Mutating an antibody Fv against a Paenibacillus HPr protein

A histidine, the residue that carries the phosphoryl group in HPr proteins, lay at the edge of the binding site on this target, an HPr family phosphocarrier protein from Paenibacillus. All structures and binding outcomes here were computed, not measured.

Target: MEKQFTIKNPQGIHARPAGAIMKKATEYANAQIMLEFNGRKVSAKSITGVLTLGMKAGDIITVSAEGDQAAEAIDAVGAVLETVLD

Starting Fv: VH: EVQLVESGAEVKKPGASVKVSCKASGYTFTDSIMHWVRQAPGQRLEWMGWINPRNGETKYSQKFQDRVTITRDTSASTAYMELSSLRSEDTAIYYCARIGVYVTEKGTYDSKDALDYWGQGTLVTVSS VL: QSALTQPASVSGSPGQSITISCTGTSSDVDLVGYFSWFQQHPGKAPKLMLYDVKPASSGVSSRFSGSKSGNTASLTISGLQAEDEADYYCSSILYDLLYVFGGGTKLTVL

Folding the sequences together gives this model.
């Protein structure tokens, strides 16, 4: 199960948005949530994996999940990717 | 294999600055966050900060944020830590350490937020 | 004072098991990462022993094991040996991506 989302943060995914992504992902304890970009696939629960993925404004990110509440987890994490955080 | 090689020991006077280098090899430098950690003689490990080598973003410990600058040179696969306005209590061994990055059996990259490889340490002595 | 509290020292005899605890100390400092454990012999750089509750590599002895519950992580060393005498540090990640180390625990093997 997967969906694509567009990075809205003008400065890309730096420490604060990355922390927000991880925090949201950990609310889904029984789901494995992955972010995929440019051939790399990292856990959304790994802050340093998220930081080193290199996501910039306008990039299209694939969010996939398996396990409990996978569809809800994808939508929740995707919403954070499309949020502008300072 | 993965190696982090730091610059040599330094002796400084109070008020000076020191810049320690950490040259990485055996992995793609921009794929891993680099941390700096120090340890005064007989004391605990103290986290100083990290750098994301891909974009140069840094995060610093509140204790050091006014005096530490962490930088990198991606073409040299090298990170740097500069500590200014040195005091005698800054006498310590300064380590660089990377966040582990692994390729799983399923071909995905895994970052475990754990410092798996450390430099050999750089002794900085600040004598009064 | 540290966001992570460890006992200052523990001791055990060869062949025994010992456990070192690491506890987050403040609700204002939420731990959102995984706990790691490091072994440090005198004059050496720290060595990563456990990542979360798993061995860091196949080179880490199965005598080292970990567990966690809430804001507390534990390192257990079974079959204690003389070379296990070292300082042990836990670490974790805080909200806003700050990292912290515990104060360290000196393990003495009697």
């Amino acid at each position: 199960m997967e969906k694509q989302f567009t990075i809205k943060n003008p400065q890309g995914i730096h420490a604060r948005p990355a922390g927000a992504i991880m925090k949201k992902a950990t609310e889904y304890a029984n789901a494995q949530i992955m972010l995929e970009f440019n051939g790399r696939k990292v856990s959304a629960k790994s802050i340093t994996g998220v930081l080193t993925l290199g996501m910039k404004a306008g990039d299209i990110i694939t969010v996939s999940a398996e396990g409990d509440q996978a569809a809800e987890a994808i939508d929740a994490v995707g919403a954070v990717l499309e949020t502008v955080l300072d | 294999e993965v190696q982090l090689v730091e610059s040599g020991a330094e002796v400084k006077k109070p008020g000076a600055s020191v810049k320690v280098s950490c040259k990485a090899s055996g992995y793609t430098f921009t794929d891993s966050i680099m941390h700096w950690v120090r340890q005064a003689p007989g004391q605990r490990l103290e986290w100083m900060g990290w750098i994301n080598p891909r974009n140069g973003e840094t995060k610093y410990s509140q204790k050091f944020q006014d005096r530490v600058t962490i930088t990198r040179d991606t073409s040299a696969s090298t990170a740097y830590m500069e500590l200014s306005s040195l005091r005698s209590e800054d006498t310590a061994i300064y380590y660089c350490a990377r966040i582990g990055v692994y390729v799983t059996e399923k071909g995905t990259y895994d970052s475990k937020d754990a410092l798996d490889y450390w430099g050999q340490g750089t002794l900085v002595t600040v004598s009064s | 004072q540290s966001a992570l509290t460890q006992p200052a020292s523990v001791s055990g005899s060869p062949g025994q098991s010992i456990t070192i605890s690491c506890t987050g100390t403040s609700s204002d400092v939420d731990l959102v990462g995984y706990f790691s454990w490091f072994q440090q012999h005198p004059g050496k750089a720290p060595k990563l022993m456990l990542y979360d509750v798993k061995p860091a590599s196949s080179g880490v002895s199965s005598r080292f094991s970990g567990s966690k519950s809430g804001n507390t992580a534990s390192l257990t060393i079974s079959g204690l040996q003389a070379e296990d005498e070292a300082d042990y540090y836990c670490s974790s990640i805080l909200y806003d991506l700050l990292y912290v180390f515990g104060g360290g625990t000196k393990l003495t093997v009697l």

Numbering runs sequentially along each chain, and residues without a VH or VL label belong to the target. The site spanned that histidine, His14, helical residues including Met22 and Ile47 to Leu53, and a strand bearing Arg40 and Lys41. Each mutant was compared with its parent, the best design so far.

VH Y109M made no appreciable difference in silico. The CDR-H3 tyrosine had rested against Arg40 and formed a backbone hydrogen bond with Lys41. Methionine kept only the Arg40 contact, suggesting that the ring was dispensable. The parent was retained.

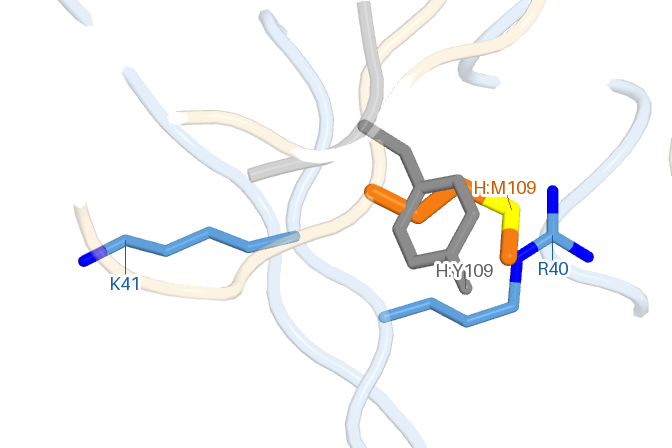
VH Y109M beside Arg40 and Lys41, with the old side chain gray, the new one orange and target residues blue. The close-ups each come from a single predicted structure, whose polar contacts are dashed; some don't hold up in repeat predictions, and the text doesn't count them.

VH V103P + VL V32T + VL F35V underperformed in silico and was dropped. In CDR-L1, VL Val32 had lain against Met22, whereas threonine only grazed Thr26. VH Ser111 also lost its hydrogen bond to Thr48. The other two positions made no lasting target contact before or after.

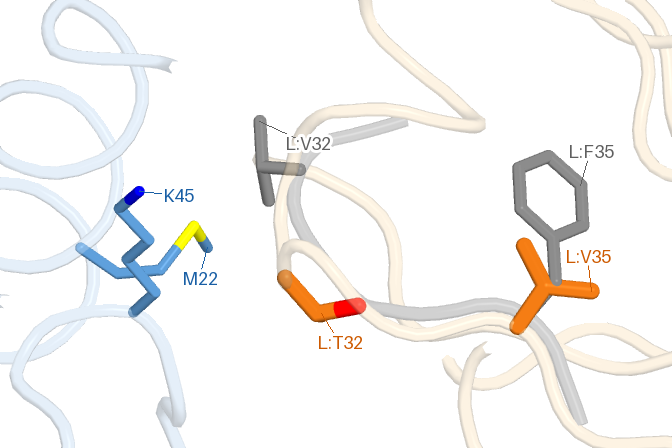
VL V32T and VL F35V near Met22 and Lys45, with the old binder overlaid on the new pose.

VH V103P alone left the prediction essentially unchanged and was not kept. Neither residue at this CDR-H3 position engaged the target, so the previous setback probably involved the VL mutations.

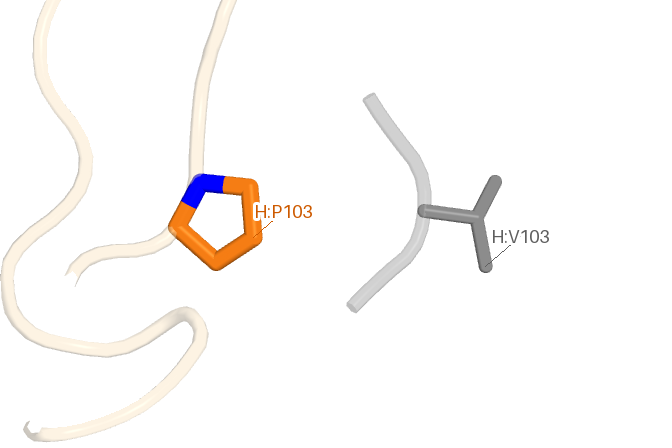
VH V103P, with the old binder overlaid on the new pose and no target residue close enough to draw.

The calculation favored VH T108I + VL V32T + VL S57N, which became the parent. In CDR-H3, threonine had touched only Lys41, while the larger, nonpolar isoleucine also reached Met34 and Val42. VL Thr32 kept the Met22 contact, and VL position 57 stayed off the target. Broader hydrophobic contact was a plausible cause, though the isoleucine was never tested alone.

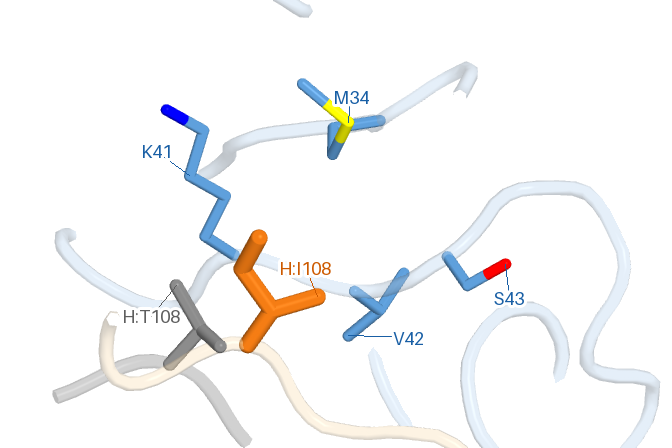
VH T108I with Met34, Lys41, Val42 and Ser43.

VH D31Y + VH D110Y + VL Y95I was strongly disfavored and discarded. In CDR-H1, tyrosine still touched Arg40 but could not replace the aspartate's salt bridge. VH Tyr110 met Met34, which VH Ile108 lost. In CDR-L3, isoleucine gave up the tyrosine's contacts with Met22 and Lys23 and its hydrogen bond to Thr26. Any of these losses could have contributed.

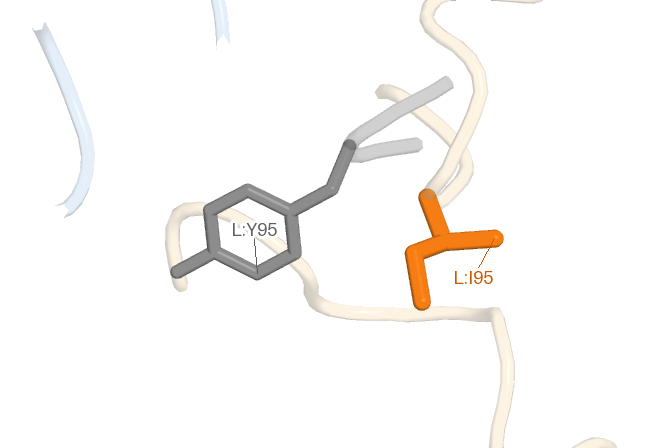
VL Y95I, with the old binder overlaid on the new pose and no target residue close enough to draw.

On its own, VH Y109K underperformed the parent by a wide margin. The tyrosine had contacted Arg40 and Val42 and made backbone hydrogen bonds with Lys41 and Ser43, but lysine only skimmed the strand. Repulsion from Arg40 and Lys41 was the likely reason.

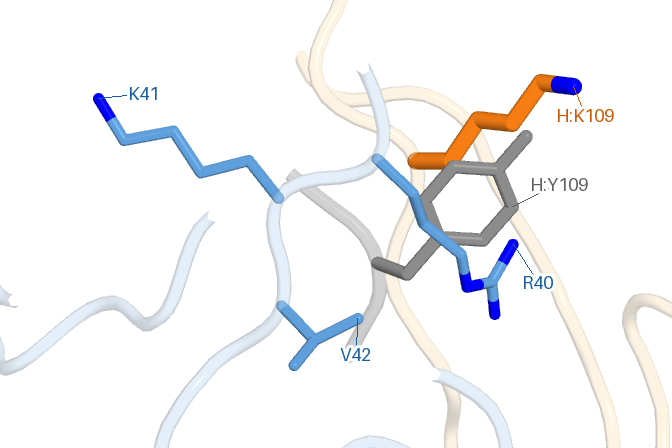
VH Y109K with Arg40, Lys41 and Val42.

VH Y109E + VL Y95H + VL L97M came out level with the parent, which stayed. Unlike lysine, glutamate preserved the backbone bonds and formed a salt bridge with Arg40. However, VL His95 lost the tyrosine's contacts, and VL Met97 kept Ala15 and Ile47 but not Leu51. Gains and losses may have cancelled.

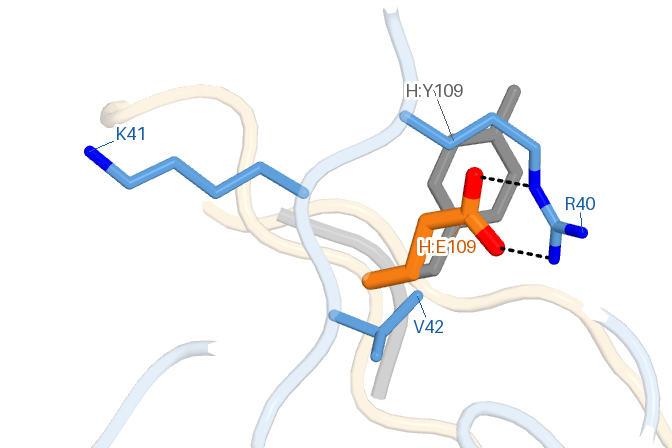
VH Y109E with Arg40, Lys41 and Val42.

VL V29D + VL L97A outperformed the parent in silico and replaced it. In CDR-L3, leucine had touched Ala15, Ile47 and Leu51, whereas alanine reached only Ala15. VL position 29 remained out of contact, and VL Asp30 lost a salt bridge with Lys23. These contacts did not explain the gain.

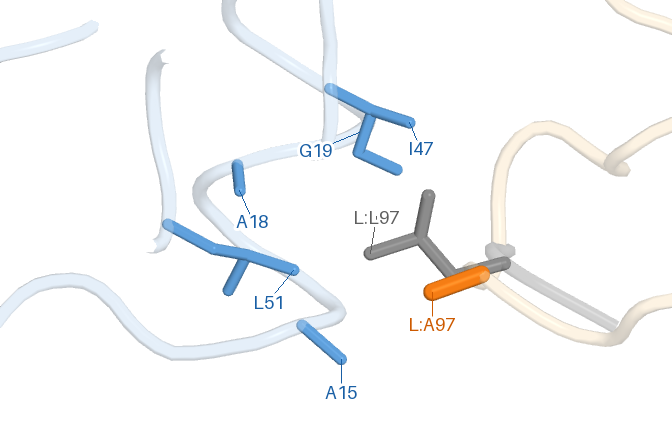
VL L97A with Ala15, Ala18, Gly19, Ile47 and Leu51.

VH Y102D was favored by the calculation and carried forward. Neither side chain made lasting contact with the target, so the effect was presumably indirect, perhaps through the shape or charge of CDR-H3. VH Gly107 gained a backbone hydrogen bond with Lys41 and VH Asp113 settled against Ser46, although VH Ile108 lost Met34.

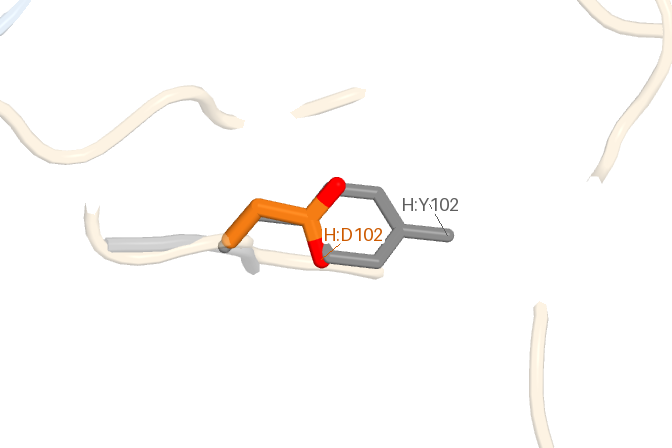
VH Y102D, with no target residue close enough to draw.

The calculation heavily disfavored VH I33V + VL T32E. The CDR-H1 isoleucine had nestled against Leu51 and Thr52, while the shorter valine only brushed Thr48 and Thr52. VL Glu32 lost the threonine's contact with Met22. Nonpolar contact thus thinned in two places, and either could have mattered.

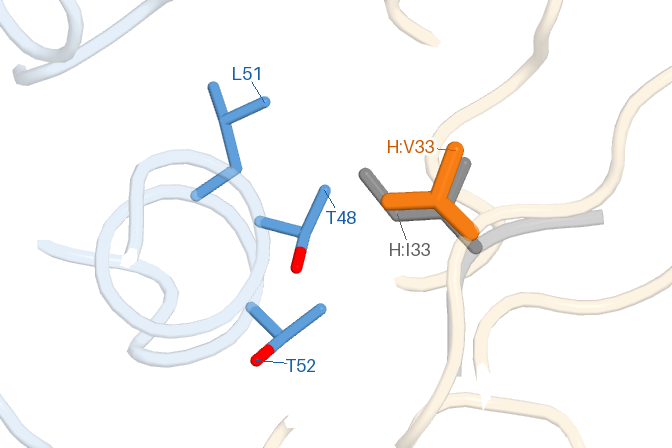
VH I33V with Thr48, Leu51 and Thr52.

VH D31G + VL Y95R + VL D96I also underperformed badly. Glycine removed the salt bridge with Arg40, and VL Arg95 lost Met22 while bringing a positive charge close to Lys23. VL position 96 stayed marginal. Poorer charge matching seemed a reasonable explanation.

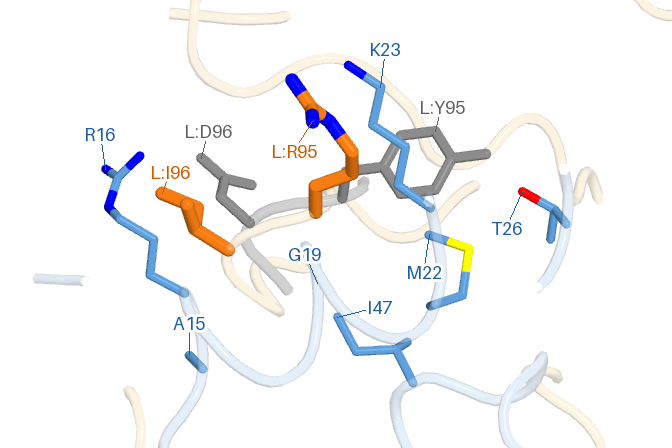
VL Y95R and VL D96I with nearby target residues, including Ala15, Arg16, Met22 and Lys23.

For VH Y109D + VL Y95L, the computed outcome was far below the parent's. Aspartate touched Ser43 instead of Arg40, and both VH Asp109 and VH Gly107 lacked the backbone bonds to Lys41. VL Leu95 kept Met22 but lost Lys23. Aspartate may have been too short to do what glutamate had done, though the second mutation clouded that comparison.

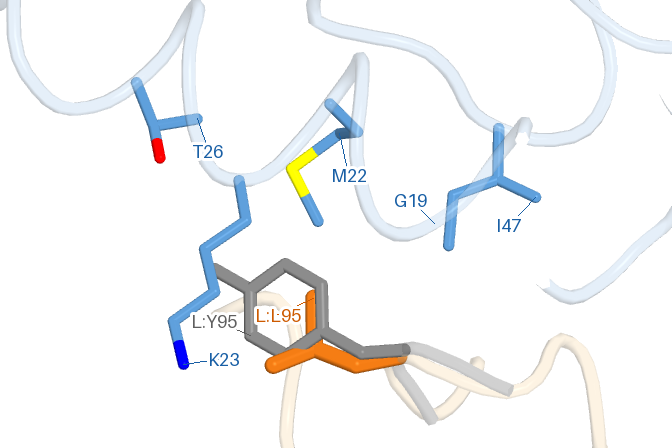
VL Y95L with Gly19, Met22, Lys23, Thr26 and Ile47.

VL I93E was strongly disfavored as a single mutation. The CDR-L3 isoleucine had lain against Ile47, whereas glutamate hydrogen-bonded to Thr48. Bonds from VH Ser111 to Thr48, VH Gly107 to Lys41 and VL Tyr34 to Lys45 disappeared. A charge beside the hydrophobic Ile47 apparently disrupted more than its new bond repaid.

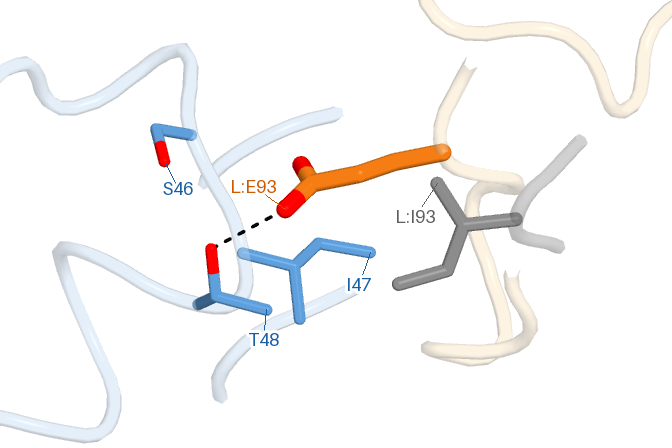
VL I93E with Ser46, Ile47 and Thr48.

VH I33W + VH G107E underperformed sharply in silico. Tryptophan kept Leu51, reached Thr48 and hydrogen-bonded to Thr52, and glutamate retained the backbone bond to Lys41. Yet VH Asp31 lost its salt bridge, VH Trp50 lost Ala15, and VH Asn52 lost its bond to Leu51. The bulky ring may have displaced its neighbors.

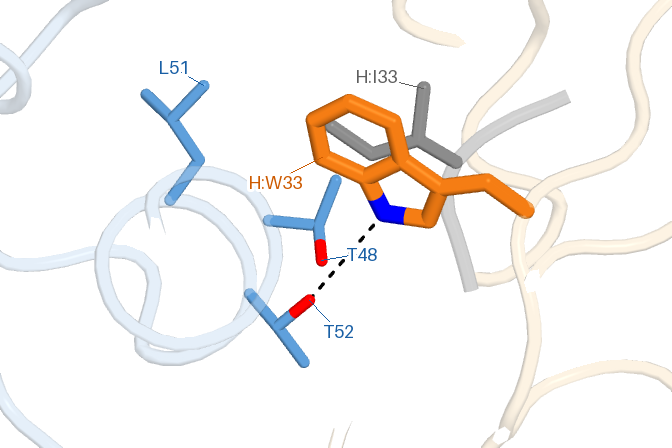
VH I33W with Thr48, Leu51 and Thr52.

The calculation barely distinguished VH N52I + VL L94T from the parent, which was kept. In CDR-H2, isoleucine exchanged asparagine's hydrogen bond to the Leu51 backbone for nonpolar contact with that residue, apparently a fair trade. VL position 94 still only grazed Ile47.

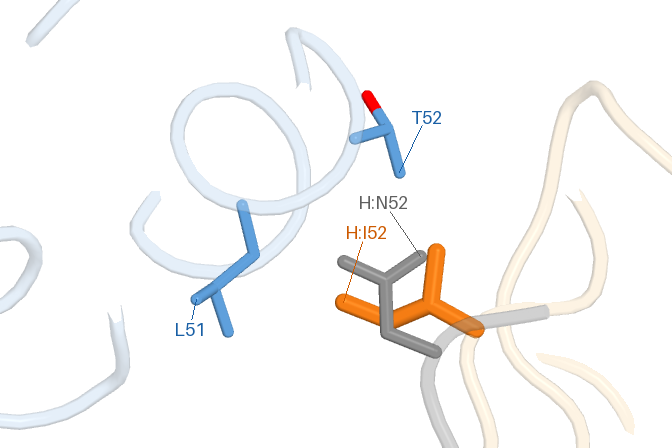
VH N52I with Leu51 and Thr52.

VH S111T + VH D113E + VL I93T was likewise neutral and was not adopted. VH Thr111 leaned on Thr48 and Gly49 in place of serine's hydrogen bond. Glutamate kept aspartate's bonds to Ser46 and Thr48 and added one to the Ile47 backbone, perhaps offsetting the looser contact of VL Thr93 with Ile47.

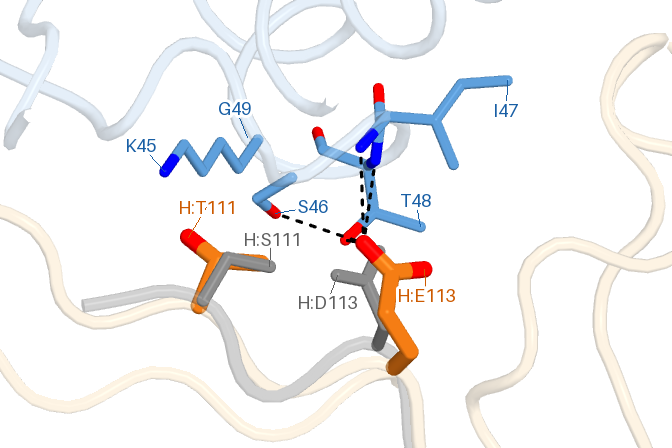
VH D113E and VH S111T with Lys45, Ser46, Ile47, Thr48 and Gly49.

With VH I99T, the prediction hardly moved, and the parent stood. Threonine, also β-branched, touched Thr48 as isoleucine had. Some neighboring contacts shifted, but this CDR-H3 position seemed to tolerate a smaller, more polar residue.

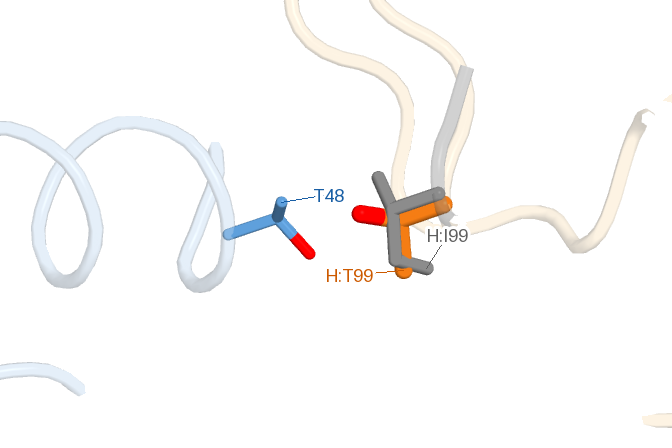
VH I99T with Thr48.

VL Y34M was neither favored nor disfavored, so it was set aside. The CDR-L1 tyrosine had contacted Met22 and hydrogen-bonded to the Lys45 backbone, while methionine only brushed Met22. Those contacts apparently contributed little.

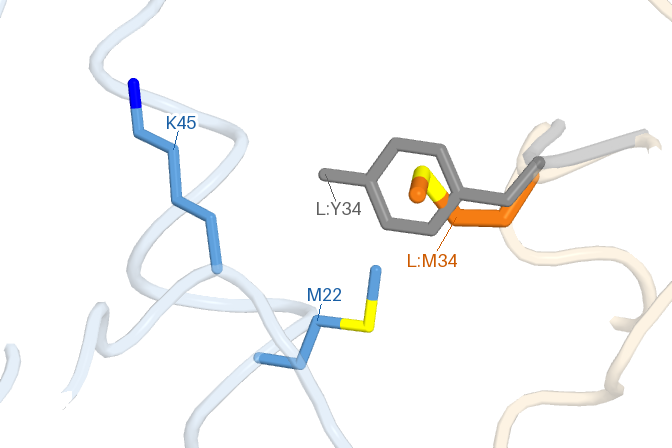
VL Y34M with Met22 and Lys45.

The best design carried VH Y102D + VH T108I + VL V29D + VL V32T + VL S57N + VL L97A. It far outperformed the starting Fv in silico, and its interface was predicted with confidence.

Final Fv: VH: EVQLVESGAEVKKPGASVKVSCKASGYTFTDSIMHWVRQAPGQRLEWMGWINPRNGETKYSQKFQDRVTITRDTSASTAYMELSSLRSEDTAIYYCARIGVDVTEKGIYDSKDALDYWGQGTLVTVSS VL: QSALTQPASVSGSPGQSITISCTGTSSDDDLTGYFSWFQQHPGKAPKLMLYDVKPANSGVSSRFSGSKSGNTASLTISGLQAEDEADYYCSSILYDALYVFGGGTKLTVL

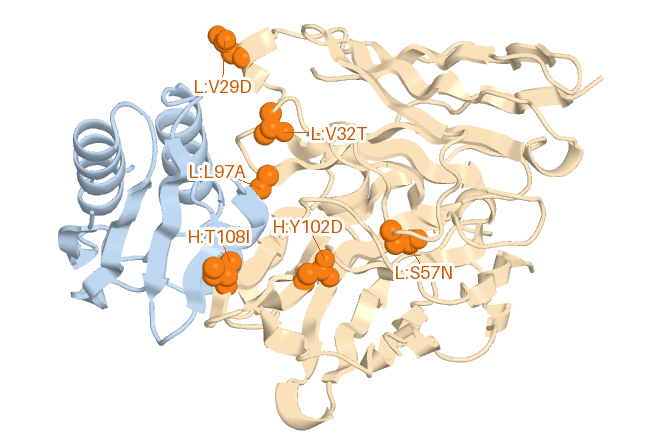
The final complex, with the target pale blue, the binder pale orange and side chains that differ from the start as orange spheres.

Overall, the predictions favored an acidic VH residue 113 bonding to Ser46 and Thr48, surrounded by moderately sized nonpolar side chains: VH Ile33 against Leu51 and Thr52, VH Trp50 against Ala15 and Leu51, and VL Ile93 against Ile47. Along the basic strand, they favored VH Asp31 paired with Arg40, CDR-H3 backbone bonds to Lys41, and tyrosine at VH 109, where methionine and glutamate were tolerated. VL Thr32 and VL Tyr95 covered Met22. VH Ile108 and VL Ala97 each arrived in a favored combination, while VH Asp102 helped without direct contact.

The clearest things to avoid, according to the calculation, were lysine at VH 109 beside Arg40 and Lys41, and glutamate at VL 93 beside Ile47. Removing the VH Asp31 charge or resizing VH Ile33 also looked costly, although those changes were only tested alongside others.